Side-chain swaps in a nanobody against a plasmid stabilization system protein

The target was a plasmid stabilization system protein from Gammaproteobacteria: MPKVKVSKEAATELEEAAAWYEKEQVGLGSRLIDAFEHAIQLLREPNPPLTPVQGEAARLGGKKLILHRFPFSLITVQFDQTITVVAFAHHSRKPGYWKERINL

The starting nanobody, numbered sequentially along its chain, was: EVQLVESGGGVVQPGGSLRLSCAASGFTLSKYIMYWYRQAAGIERELIASIIPDGTTKYVDSVKGRFTISRDNSENTMYLQMNSLRAEDTGLYYCARWLFNIEEYVTTKAYWGQGTLVTVSS

Folding the sequences together gives this model.
Amino acid sequence: MPKVKVSKEAATELEEAAAWYEKEQVGLGSRLIDAFEHAIQLLREPNPPLTPVQGEAARLGGKKLILHRFPFSLITVQFDQTITVVAFAHHSRKPGYWKERINL
Amino acid sequence: EVQLVESGGGVVQPGGSLRLSCAASGFTLSKYIMYWYRQAAGIERELIASIIPDGTTKYVDSVKGRFTISRDNSENTMYLQMNSLRAEDTGLYYCARWLFNIEEYVTTKAYWGQGTLVTVSS
Repeated sequence: MPKVKVSKEAATELEEAAAWYEKEQVGLGSRLIDAFEHAIQLLREPNPPLTPVQGEAARLGGKKLILHRFPFSLITVQFDQTITVVAFAHHSRKPGYWKERINL
Repeated sequence: EVQLVESGGGVVQPGGSLRLSCAASGFTLSKYIMYWYRQAAGIERELIASIIPDGTTKYVDSVKGRFTISRDNSENTMYLQMNSLRAEDTGLYYCARWLFNIEEYVTTKAYWGQGTLVTVSS
């Protein structure tokens, strides 16, 4: 079972998004966090629904998991047995804005 | 060390009022989304109210107009003022903050206090 970590940058993006959704409706921030936790459990499964990101980041192992009910993706890299979520990316953000986070 | 301690629960008659407290330590309460939940016997925990860092408060319909969140940042404490209490408000009341642990082996998790019991009975 792979270990899953969440970077400070991804955690900050999640917290900001949760506050934004909570301001729209009570409990929506909590639902976003629940969706994120479900996505983390999927990353621990043998066949997570990951697709390669575009561009040079894919060569470095960059992949994404698209949330079902929210316009966000978890951007991941894997080293050894550890998957790190490096971004919690809203689909309207500039594609690849997180790419420098993959250069370890 | 993040810690949340609820207090102020008790027994009250229908129509009465209670004020719950959520004392926080190990973090600055006003910088996070804070939640109130309640759990009646045999039922899953129910979200009832939230407050976000900018001070905006939100409530579910069943408590709207009767319950009010406030906070005292100098005491690092959140409050839930409960007015016009009904029998269905009986339950264990929790405050909560979500906590991300960015260490190698940990995912997101909710951080909960032990809860404070509210009993509304005649």

Every structure and binding effect described here was predicted, and none was measured.

The first trial made the swap I52R in the binder's CDR2, and it was computed to be unfavorable. I52 had rested against the target's E22 and K23, whereas the arginine variant could not be placed reliably. A long, charged side chain probably fitted poorly against the hydrocarbon stems of those residues. The starting sequence remained the working design.

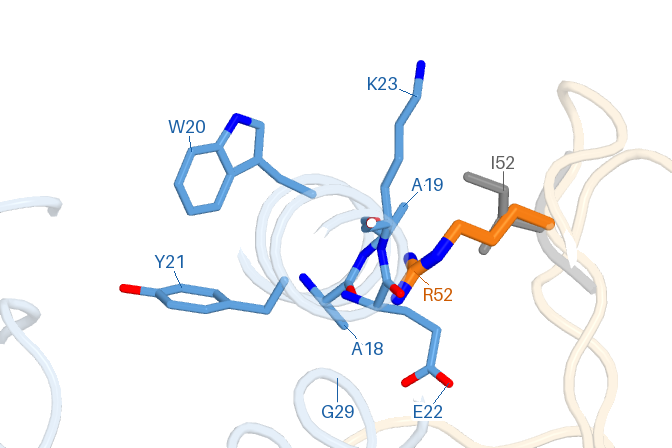
I52R laid onto the earlier pose, with the old side chain in gray, the new one in orange and target residues, including A19, E22 and K23, in blue. Only one of the repeated predictions is pictured each time, with dashes for its possible hydrogen bonds; the text follows the consensus of the predictions, so the two can differ.

Next came D54N, also in CDR2, which underperformed in silico. The aspartate had formed a salt bridge with the target's K23. Asparagine has much the same shape but no charge, so losing that attraction was the likely cost, although no dependable structure emerged to confirm it. D54 stayed.

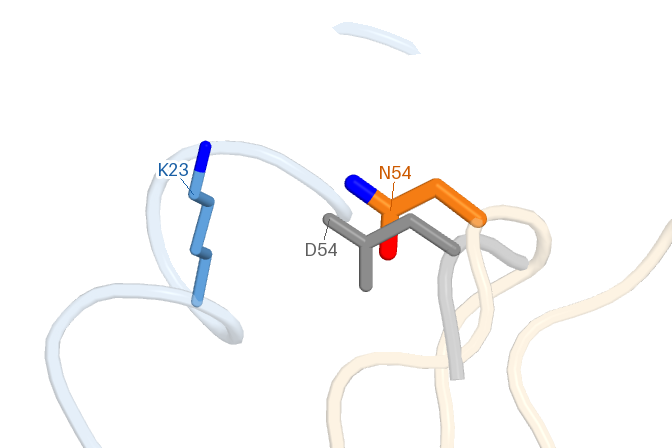
D54N beside the target's K23.

Further along CDR2, K58I was predicted to be tolerated. The lysine had touched the target's K23 and V26 and hydrogen-bonded to the K23 backbone. Isoleucine gave up the bond but kept both neighbors and added the target's E22 and Q25. Elsewhere, CDR3 gained contacts while the binder's Y35 lost its bond to the backbone of target S30. Gains and losses apparently balanced, and the swap was not kept.

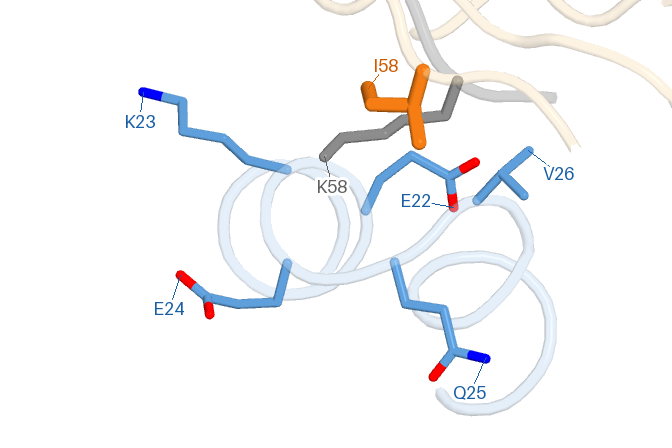
K58I with the target stretch from E22 to V26.

Back at position 52, I52Q was predicted to destabilize the complex and was dropped. Isoleucine's contacts with the target's E22 and K23 gave way to an uncertain binding mode. Since glutamine is neutral, charge alone could not explain both swaps here, which suggested a dislike of long, polar side chains.

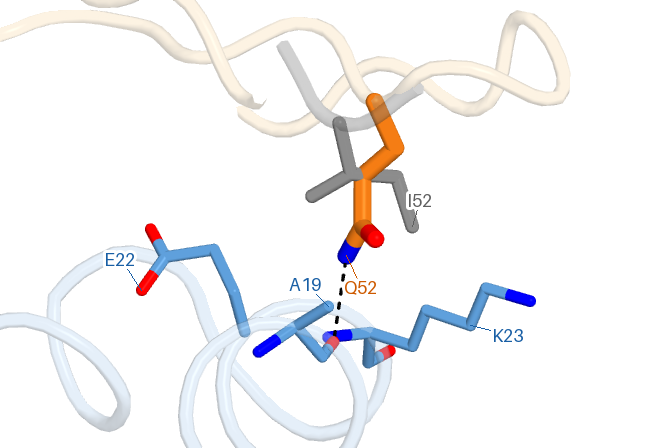
I52Q near target residues A19, E22 and K23.

At the same position, I52V outperformed the working design in silico. Valine, one carbon smaller, still lay against the target's E22 and K23 and also met A19. The binder's Y35 gained a hydrogen bond to target E22, while its W98 and E104 reached target S30 and K3, respectively. A compact nonpolar residue may have let the surfaces settle closer together. V52 was carried forward.

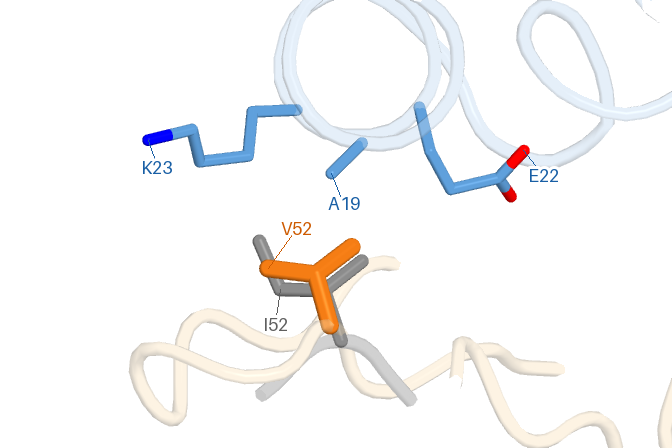
I52V near target residues A19, E22 and K23.

The CDR2 swap Y59F was computed to be neutral. Either ring only grazed the target's V26, so the tyrosine hydroxyl seemed to contribute little to the interface. The binder's F100 lost contact with target A11 at no evident cost, and the working design kept Y59.

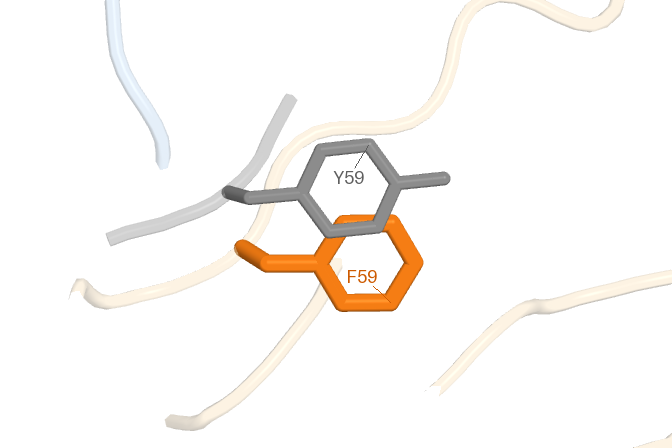
Y59F, with no target residue close enough to be drawn.

The following trial, K58W, was predicted to be severely damaging. Lysine had bonded to the backbone of the target's K23 and leaned on V26, but with tryptophan no convincing complex was found. Because isoleucine had been tolerated without that bond, the bulk of the rigid ring was the likelier problem. K58 remained.

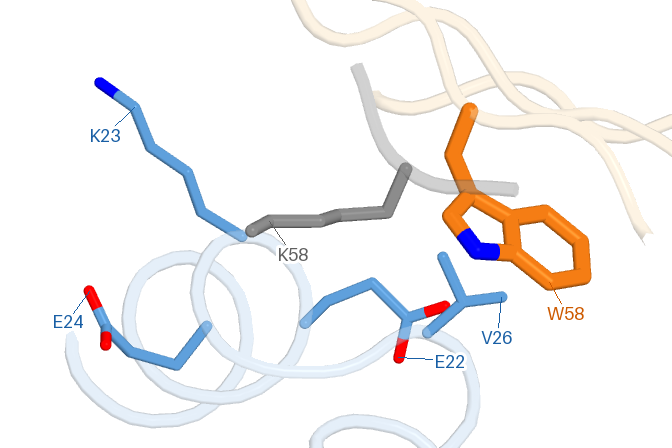
K58W with target residues E22, K23, E24 and V26.

S50Y, at the start of CDR2, was computed to be strongly unfavorable. The small serine had sat against the target's E22 and hydrogen-bonded to it, while the tyrosine variant had no trustworthy placement. Tyrosine also offers a hydroxyl, but at the far end of a large ring for which there was probably no room. Serine was retained.

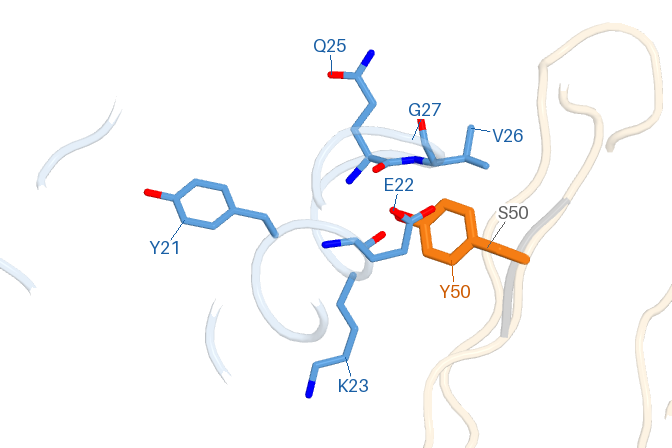
S50Y laid onto the earlier pose, with target residues including Y21, E22, K23 and V26.

In CDR1, Y35E underperformed by a wide margin in silico and was set aside. Tyrosine had both touched and hydrogen-bonded to the target's E22, and the variant's contacts could not be assigned with confidence. Glutamate removed the ring and would have put a negative charge beside another, a plausible source of repulsion.

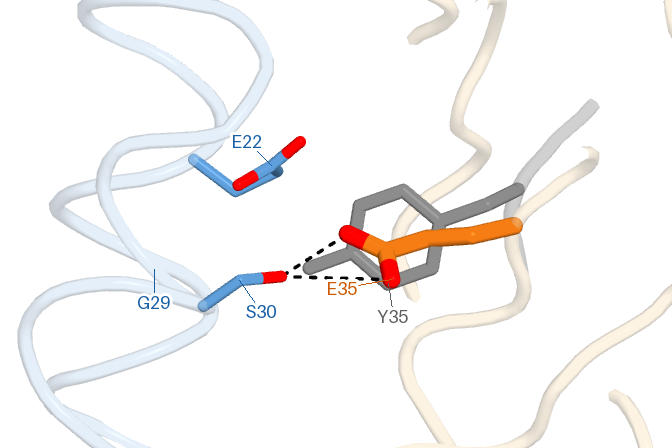
Y35E with the target's E22, G29 and S30.

In CDR3, T108I was predicted to stabilize the complex. Threonine had touched the target's I33 and hydrogen-bonded to its E37, whereas isoleucine nestled against target F36 and E37. The binder's W98 exchanged packing against target S30 for a hydrogen bond, and its Y105 and V106 met target K3 and K5, respectively. Nonpolar contact near the phenylalanine, together with these adjustments, seemed to outweigh the lost bond. I108 joined the working design.

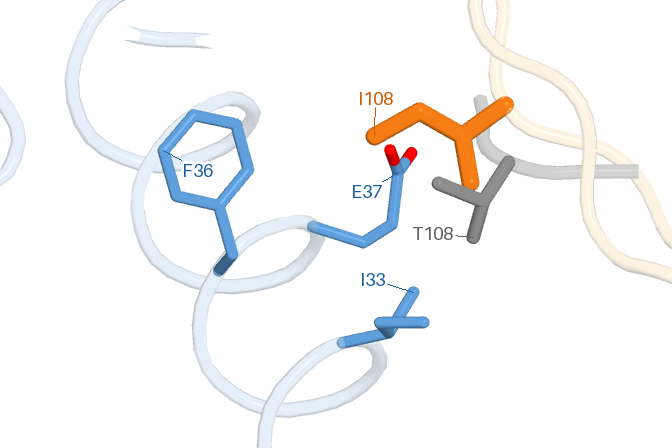
T108I beside target residues I33, F36 and E37.

Then came Y35K, which was predicted to destabilize the complex severely. Y35 had been lying against the target's E22 and S30, bonding to the former and to the backbone of the latter. Lysine might have paired with that glutamate, yet it yielded no reliable arrangement. With both charges faring badly, the position appeared to need tyrosine's ring and hydroxyl, and Y35 stayed.

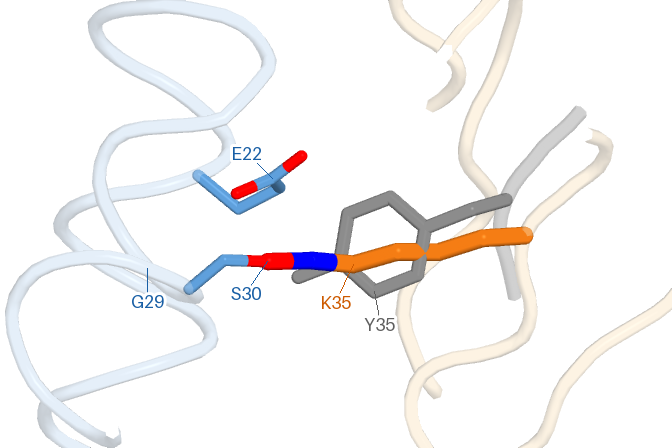
Y35K with the target's E22, G29 and S30.

E104G, in CDR3, was predicted to be tolerated. Glutamate had only brushed the target's K5, and glycine did the same. Removing the whole side chain changed little, which argued against an important charge pairing. The swap was not adopted.

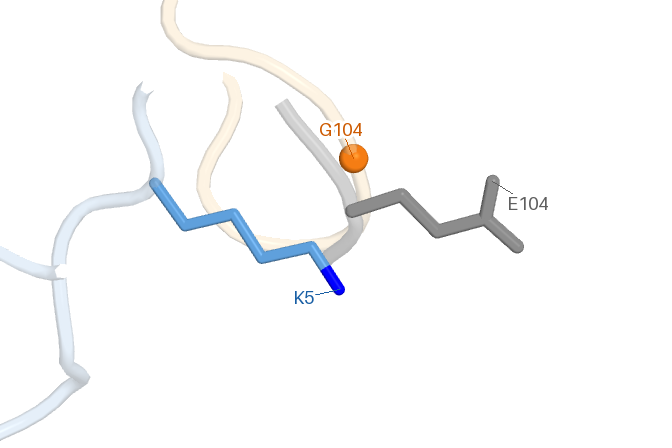
E104G near the target's K5.

E104Y performed about as well as the working design in silico. The ring made fuller contact than glutamate had, lying against the target's K3 and K5, and the binder's W98 regained its packing against target S30. However, the binder's Y35 lost its hold on that serine, perhaps cancelling the gain. E104 was left in place.

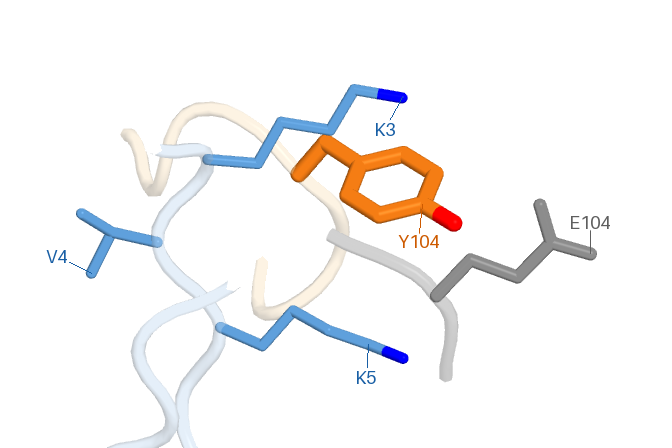
E104Y, with the old binder laid onto the new pose, beside target residues K3, V4 and K5.

K58W was then tried with I108 present, and it was computed to be highly unfavorable. Lysine's contacts with the target's K23 and V26 again gave way to an unresolved complex. The change in CDR3 had evidently not made room for bulk in CDR2, and the swap was discarded.

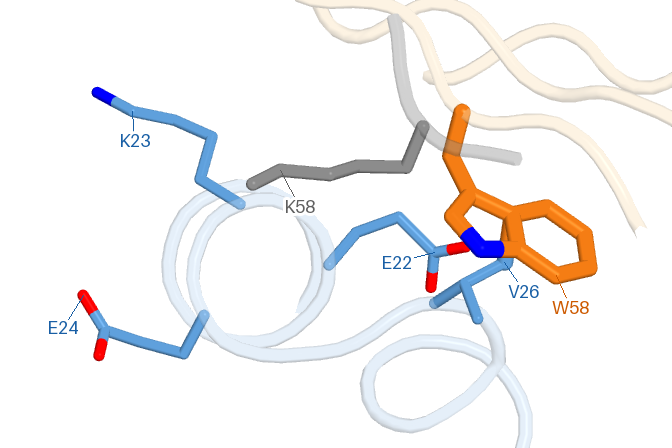
K58W among the target's E22, K23, E24 and V26.

The charge reversal E104R made little predicted difference. Arginine skimmed the target's V4 as well as K5, and the binder's W98 lost its hydrogen bond to target S30. A positive charge near a target lysine might have been costly, but the contact was probably too loose to matter. The working design was unchanged.

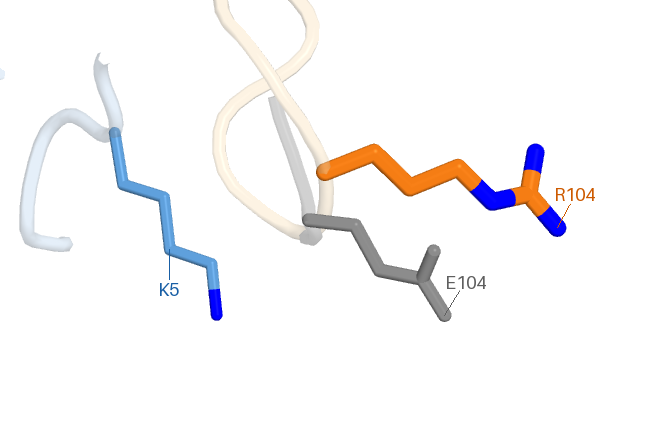
E104R near the target's K5.

E104K was computed to be neutral and was not carried forward. Like arginine, lysine made only glancing contact with the target's V4 and K5, while the binder's I102 picked up target V6. Position 104 thus seemed largely indifferent to both size and charge.

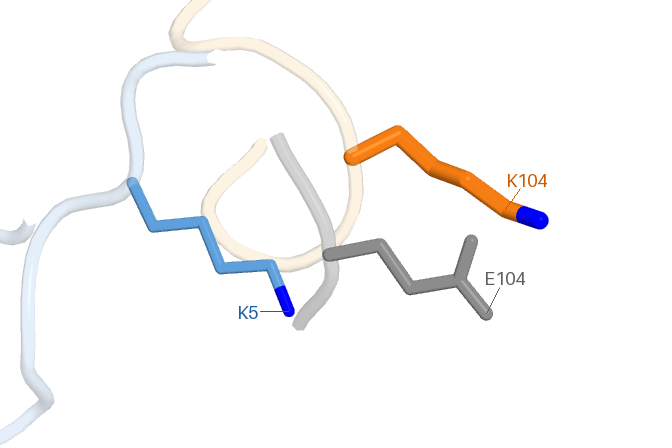
E104K near the target's K5.

Elsewhere in CDR3, F100I was predicted to be highly advantageous. Phenylalanine had pressed against the target's L14 and E15, whereas isoleucine only grazed those residues and target I33, so its own contacts did not explain the gain. Around it, however, the binder's W98 gained packing against target S30 and D34, and its I102 against target V6. Removing the ring may have allowed the rest of the loop to seat more closely. The swap was kept.

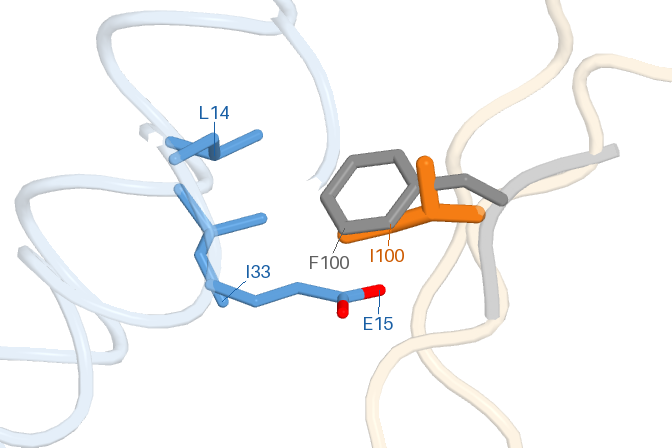
F100I with target residues L14, E15 and I33.

The best design overall combined I52V, T108I and F100I, and it far outperformed the start in silico, with a confidently modelled interface. Its sequence was: EVQLVESGGGVVQPGGSLRLSCAASGFTLSKYIMYWYRQAAGIERELIASIVPDGTTKYVDSVKGRFTISRDNSENTMYLQMNSLRAEDTGLYYCARWLINIEEYVTIKAYWGQGTLVTVSS

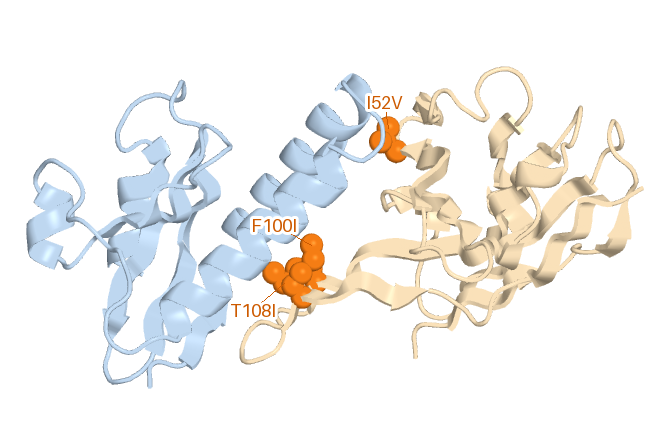
The whole final complex, with the target in pale blue, the binder in pale orange and the side chains that differ from the start as orange spheres.

So what did this target want from a binder? Around its E22 and K23, the predictions favored a close fit with well-placed polar groups. That meant tyrosine at binder position 35 to bridge target E22 and S30, a small serine at 50 to bond with target E22, a compact valine at 52, and a negative charge at 54 to pair with target K23. Binder position 58, beside target V26, accepted lysine or isoleucine.

In CDR3, the predictions favored branched, nonpolar isoleucine over phenylalanine at 100 and over threonine at 108. The binder's W98 lay against target S30, I33 and D34, while its I102, Y105 and V106 lined the target strand from K3 to V6, with V106 bonding backbone to backbone with target V4. These residues carried much of the modelled interface, although none was swapped to test its importance.

Binder positions 59 and 104 offered no clear predicted gain. The things to avoid, according to the predictions, were large rings at 50 and 58, long polar side chains at 52, a charged residue in place of Y35, and the loss of the charge at 54.